# A nanobody against a Nothobranchius ribonuclease H

The surface that this nanobody covered on ribonuclease H from Nothobranchius was made largely of loops and the adjoining ends of strands, with acidic, basic and nonpolar side chains lying close together.

The target sequence, possibly one domain of the protein, was: MGLAACQHCSDDAIASVPPPSPPQTLLNHNHHYYDQSVCADLPTVYVDGSAFRHGPAPGAGVGVVWVDGDRRESQCYSLGERTSQFAEVAGIVIVLRGARDRGFRKLVICTDSDYTRLSFLCHLPSWKSNGFQTANRKPVKHEALFRACDILMTALDMHVYWRKVKGHSCAPSPEKELNDPGLF

The starting nanobody (VHH) was: QVQLVESGGGLVQPGGSLRLSCAASGFTSKIRRMAWFRQAPGKEREGVSWLAFYEDDTTYVDSVKDRFTISRHNANNTVYLQMNMLKPEDTAIYYCAATKYFGLDLLDNPDAYWGQGTQVTVSS

All structures were computed, and every change in binding was a prediction drawn from the modelled interface, not a measurement. Residues were numbered sequentially along each chain, without an antibody numbering scheme. Each mutant was made from, and compared with, the best design up to that point, called the parent.

## The contacts at target Asp41 and Arg105

Swapping the binder's lysine 30 to aspartate, in CDR1, shifted predicted binding unfavorably. Lys30 had formed a salt bridge with target Asp41, and the mutant could not be placed on the target with confidence. Setting one carboxylate beside another probably turned attraction into repulsion.

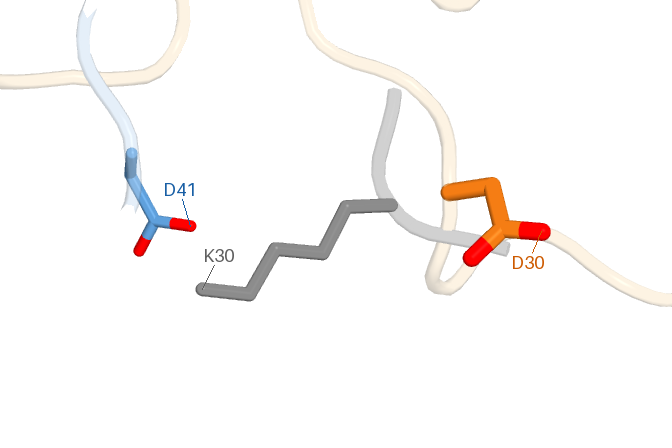
Lysine 30 to aspartate beside target Asp41, with the old side chain in gray, the new one in orange and target residues in blue. Dashes in these pictures mark polar contacts in a single prediction; some don't hold up in repeat predictions, and the text doesn't count them.

Aspartate 57 to serine, in CDR2, was a predicted gain for binding. Asp57 had lain against target Arg105 and formed a salt bridge with it, whereas Ser57 only grazed that residue. Elsewhere, binder Arg33 gained a hydrogen bond to the backbone of target Gly103. The smaller side chain may have let the binder settle in a way that outweighed the lost charge pair. This mutant became the parent.

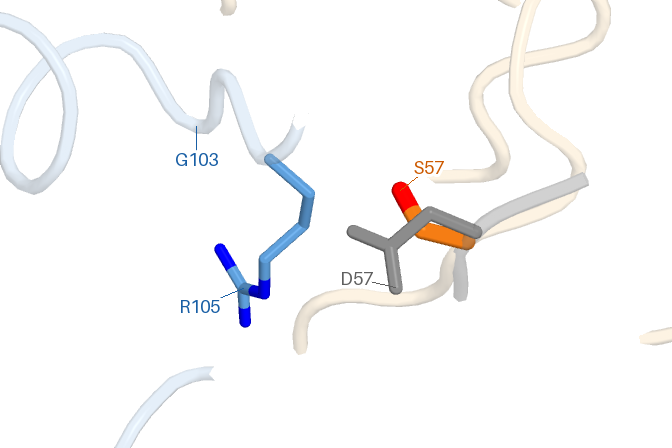
Aspartate 57 to serine, with target Gly103 and Arg105.

The arginine 33 to leucine mutant, altered in CDR1, was predicted to bind the target worse. Leucine had no side-chain donor to replace the hydrogen bond from Arg33 to the backbone of target Gly103, and no reliable binding mode emerged. That polar link probably helped to position the binder.

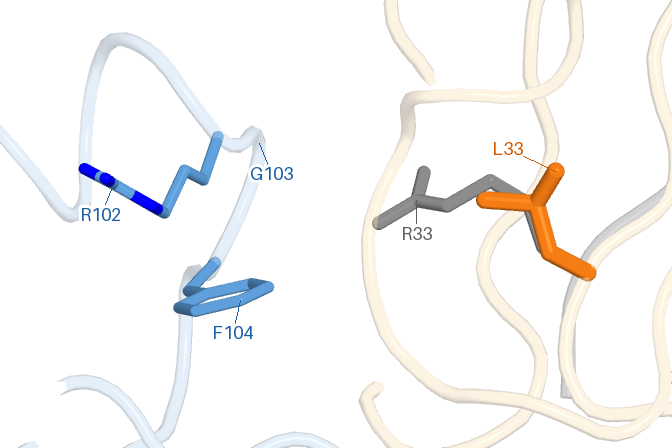
Arginine 33 to leucine, laid onto the parent's pose, with target Arg102, Gly103 and Phe104.

## The aromatic pair of CDR3

After the swap of tyrosine 101 to tryptophan, the modelled interface was much less stable. Binder Tyr101 had rested against target Asp68 and Arg71 and hydrogen-bonded to Asp70. The mutant's placement was uncertain, but the larger double ring may have fitted poorly in that space.

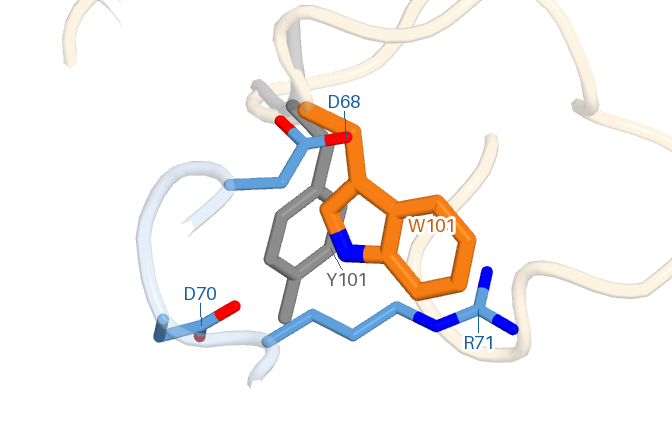
Tyrosine 101 to tryptophan, with target Asp68, Asp70 and Arg71.

Given both lysine 30 to phenylalanine and tyrosine 101 to leucine, the binder was expected to bind far worse. The swaps removed the charge that paired with target Asp41 and the ring that met Asp68, Asp70 and Arg71. No dependable complex was modelled, and the loss could not be divided between them.

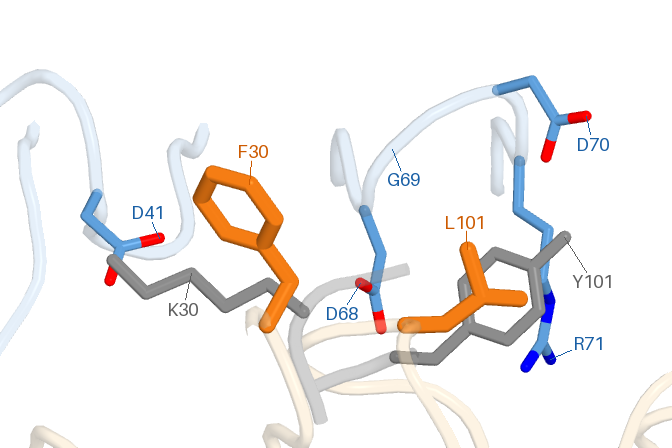
Lysine 30 to phenylalanine and tyrosine 101 to leucine, laid onto the parent's pose, with target Asp41, Asp68, Asp70 and Arg71.

Phenylalanine 102 to aspartate, placed in the parent, moved predicted binding sharply for the worse. Binder Phe102 had nestled among target Asp41, Leu42, Pro43, Asp68 and Phe104, with a backbone hydrogen bond to Asp68. The mutant found no convincing fit, probably because it brought a small, negative side chain into a partly nonpolar site flanked by two aspartates.

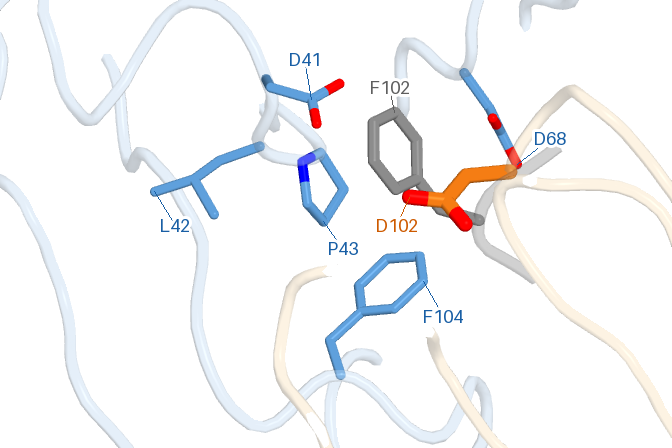
Phenylalanine 102 to aspartate, laid onto the parent's pose, with target Asp41, Leu42, Pro43, Asp68 and Phe104.

## The side chains of CDR1 and CDR2

Tyrosine 54 to phenylalanine, in CDR2, amounted to a large predicted gain. Tyr54 had contacted target Leu42 and Pro43, while Phe54 lay against Pro43 and Phe104. A hydroxyl is costly to bury without a hydrogen-bonding partner, so its removal may have let the ring sit more comfortably on this nonpolar patch. The new parent carried Phe54 along with Ser57.

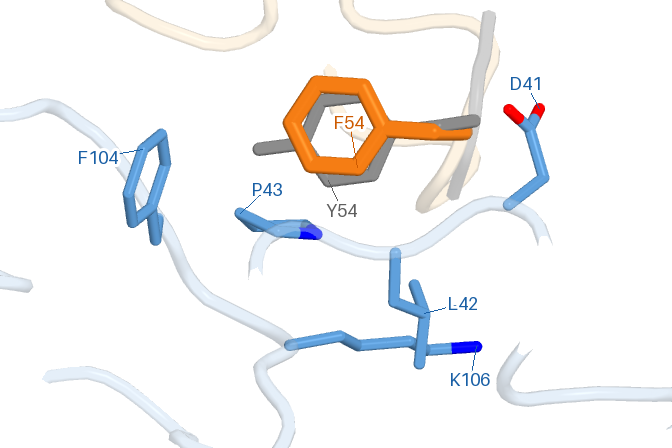
Tyrosine 54 to phenylalanine, with the Tyr54 binder laid onto the mutant's pose near target Leu42, Pro43 and Phe104.

The mutant combining arginine 33 to leucine with phenylalanine 53 to leucine was predicted to bind far worse. In this parent, Arg33 hydrogen-bonded to the backbone of target Arg102 and Gly103, and Phe53 of CDR2 leaned on target Phe184. The mutant had no well-defined position on the target. Leu33 alone had been unfavorable in an earlier parent, but the share due to Leu53 remained unknown.

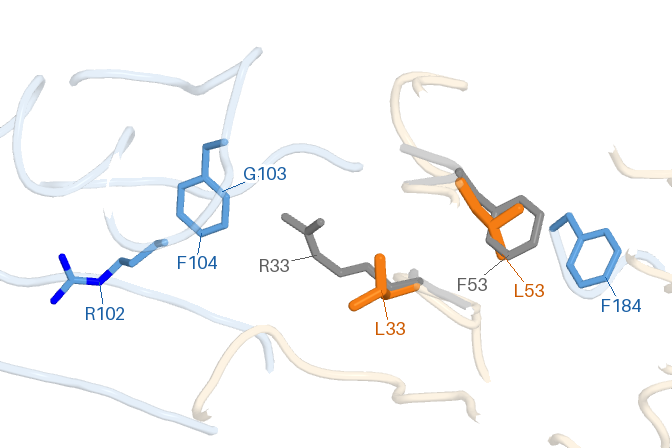
Arginine 33 to leucine and phenylalanine 53 to leucine, laid onto the parent's pose, with target Arg102, Gly103 and Phe184.

With phenylalanine 27 to tyrosine in CDR1, the computed interface was less stable. Phe27 had touched target Leu183, whereas Tyr27 made no consistent contact, and the salt bridge from binder Lys30 to target Asp41 also disappeared. The added hydroxyl may have suited the leucine poorly and shifted the loop.

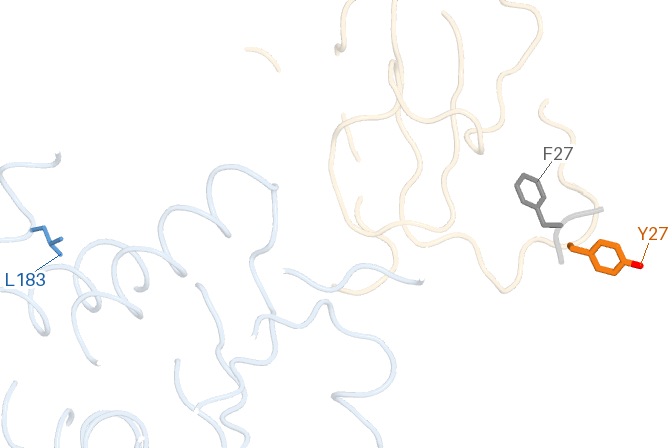
Phenylalanine 27 to tyrosine, with target Leu183.

## The center of the interface and its edges

A binder given the swap of tyrosine 101 to lysine was expected to bind much more weakly. A positive charge might have seemed a good match for target Asp68 and Asp70, yet no trustworthy arrangement was found. Lysine lacked the flat ring that had rested on Asp68 and Arg71, and Arg71 may also have repelled it.

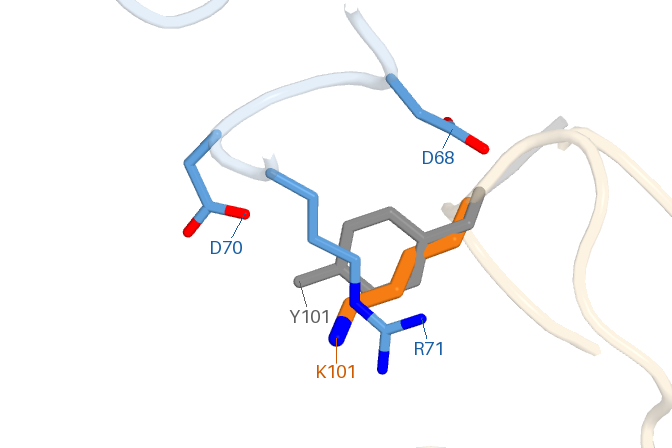
Tyrosine 101 to lysine, laid onto the parent's pose, with target Asp68, Asp70 and Arg71.

Introducing phenylalanine 102 to leucine shifted predicted binding strongly downward. Leu102 kept the backbone hydrogen bond to target Asp68 and still touched Pro43, Asp68 and Phe104, but it no longer reached Asp41 or Leu42. Nonpolar character alone was apparently insufficient, and the site seemed to need the breadth of the ring.

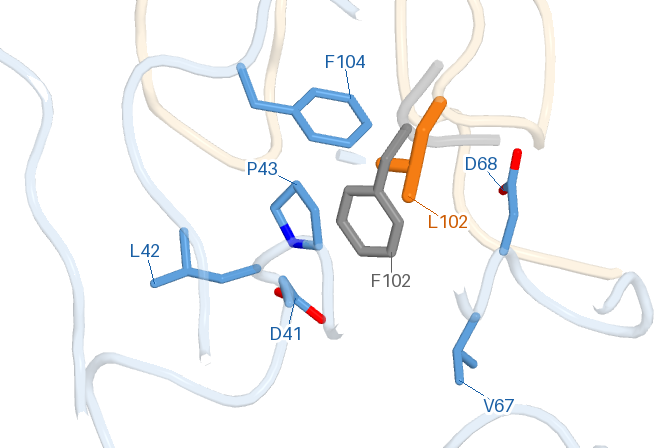
Phenylalanine 102 to leucine, with target Asp41, Leu42, Pro43, Asp68 and Phe104.

Threonine 28 to proline in CDR1, together with glutamate 55 to aspartate in CDR2, counted as a predicted gain. Thr28 had only brushed target Glu177 and Leu178, and Pro28 had no lasting contact. Asp55, like Glu55, lay against target Arg105 and Lys106 and hydrogen-bonded to their backbone. These contacts did not explain the improvement, and neither swap could be credited alone. Both passed into the new parent.

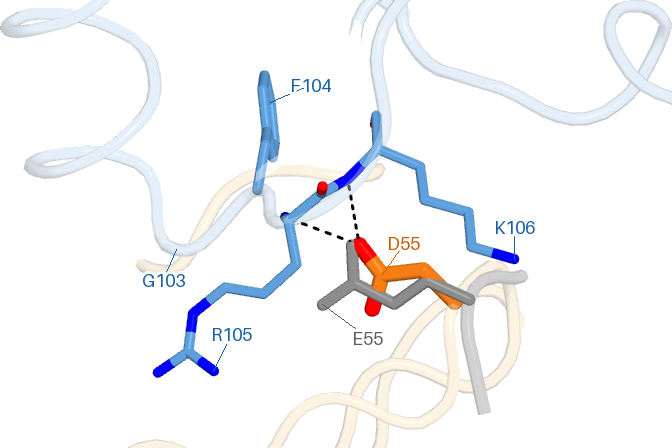
Glutamate 55 to aspartate, with target Gly103, Phe104, Arg105 and Lys106.

## The site at target Asp68, Asp70 and Arg71

The tyrosine 101 to phenylalanine mutant was predicted to bind about as well as the parent. Phe101 gave up the hydrogen bond to target Asp70 but preserved the packing against Asp68 and Arg71, suggesting that the ring mattered more than its hydroxyl. The parent kept Tyr101.

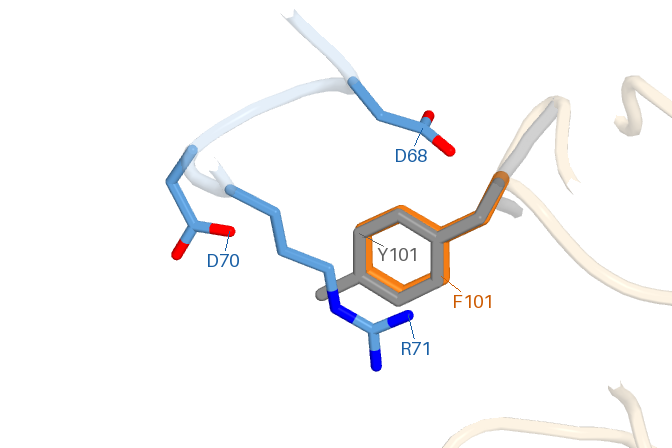
Tyrosine 101 to phenylalanine, with target Asp68, Asp70 and Arg71.

When tyrosine 101 to tryptophan was made in this parent, the modelled interface was far less stable. Trp101 contacted target Asp68, Gly69 and Arg71, without the hydrogen bond to Asp70. Target Arg71 also lost its hydrogen bond with binder Asn109 and its salt bridge with binder Asp111. Since phenylalanine had managed without the Asp70 bond, the likelier cause was bulk disturbing the contacts around Arg71.

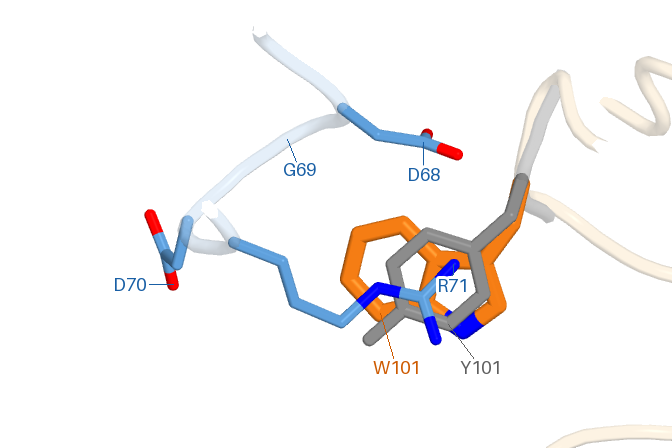
Tyrosine 101 to tryptophan, with target Asp68, Gly69, Asp70 and Arg71.

With the swap of tyrosine 101 to glutamate, the binder was expected to hold the target far less well. Its position could not be modelled with any assurance. Although glutamate could in principle have paired with target Arg71, it offered no ring and put negative charge near Asp68 and Asp70.

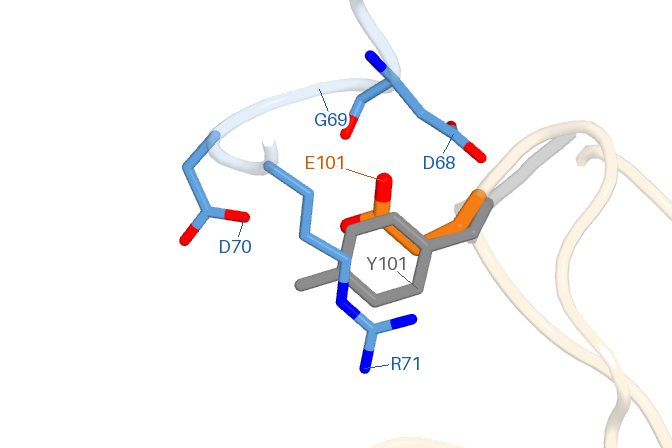
Tyrosine 101 to glutamate, laid onto the parent's pose, with target Asp68, Gly69, Asp70 and Arg71.

## CDR2 along target Arg105 and Lys106

Serine 57 to tyrosine, placed in the parent, lowered predicted binding. Ser57 had rested on target Arg105, while Tyr57 also reached Gly103 and hydrogen-bonded to Arg105, so the contacts alone did not account for the decline. As with aspartate, a larger side chain that engaged Arg105 more fully fared worse than serine, perhaps by hindering the fit nearby.

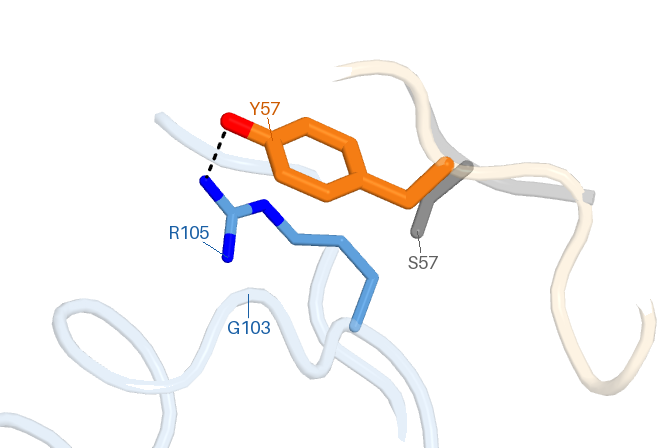
Serine 57 to tyrosine, with target Gly103 and Arg105.

Aspartate 55 to isoleucine was a large predicted loss. Binder Asp55 had hydrogen-bonded to the backbone of target Arg105 and Lys106 while lying against both. Isoleucine supplied neither a side-chain acceptor nor a complementary charge, which may explain why the mutant had no secure placement.

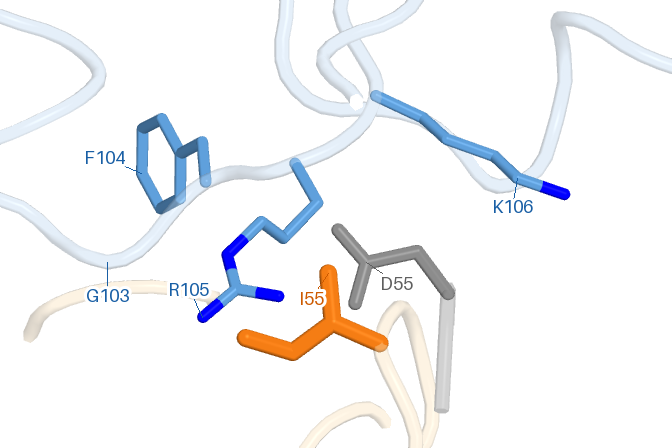
Aspartate 55 to isoleucine, with target Phe104, Arg105 and Lys106.

The aspartate 55 to serine mutant was predicted to bind far worse. Ser55 touched only target Lys106 and lost the hydrogen bonds to the target backbone, and the salt bridge between binder Asp111 and target Arg71 vanished too. Polarity was evidently not enough. Because glutamate and aspartate had both made those hydrogen bonds, the carboxylate appeared to be the essential feature.

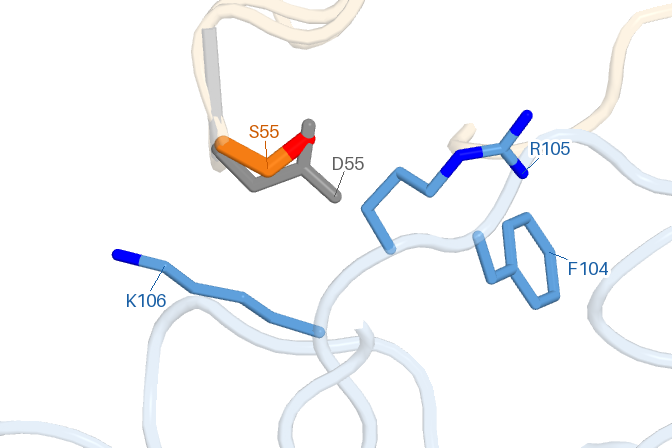
Aspartate 55 to serine, with target Phe104, Arg105 and Lys106.

## The interface as a whole

The best design carried threonine 28 to proline, tyrosine 54 to phenylalanine, glutamate 55 to aspartate and aspartate 57 to serine. It was predicted to bind far better than the starting nanobody, and its interface was modelled with confidence.

Its sequence was: QVQLVESGGGLVQPGGSLRLSCAASGFPSKIRRMAWFRQAPGKEREGVSWLAFFDDSTTYVDSVKDRFTISRHNANNTVYLQMNMLKPEDTAIYYCAATKYFGLDLLDNPDAYWGQGTQVTVSS

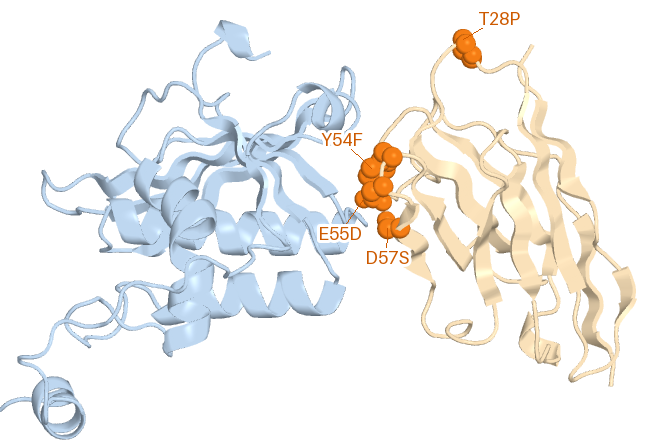
The whole final complex, with the target in pale blue, the binder in pale orange and the side chains that differ from the start as orange spheres.

At the center, the predictions favored single aromatic rings on the binder: phenylalanine at 102, between target Asp41, Leu42, Pro43, Asp68 and Phe104; phenylalanine at 54, against Pro43 and Phe104; and tyrosine or phenylalanine at 101, against Asp68 and Arg71.

Around these rings they favored binder Lys30 opposite target Asp41, Arg33 reaching the backbone of Arg102 and Gly103, a carboxylate at 55 along Arg105 and Lys106, and a small serine at 57. Binder Arg32, Gly103, Leu104, Asn109 and Asp111 also made contacts but were never varied.

The predictions disfavored tryptophan or a charged side chain at binder position 101, leucine or aspartate at 102, and a ring hydroxyl at 27 or 54. They likewise argued against reversing the charge at 30, placing leucine at 33, removing the carboxylate at 55, or enlarging residue 57 for the sake of extra contacts.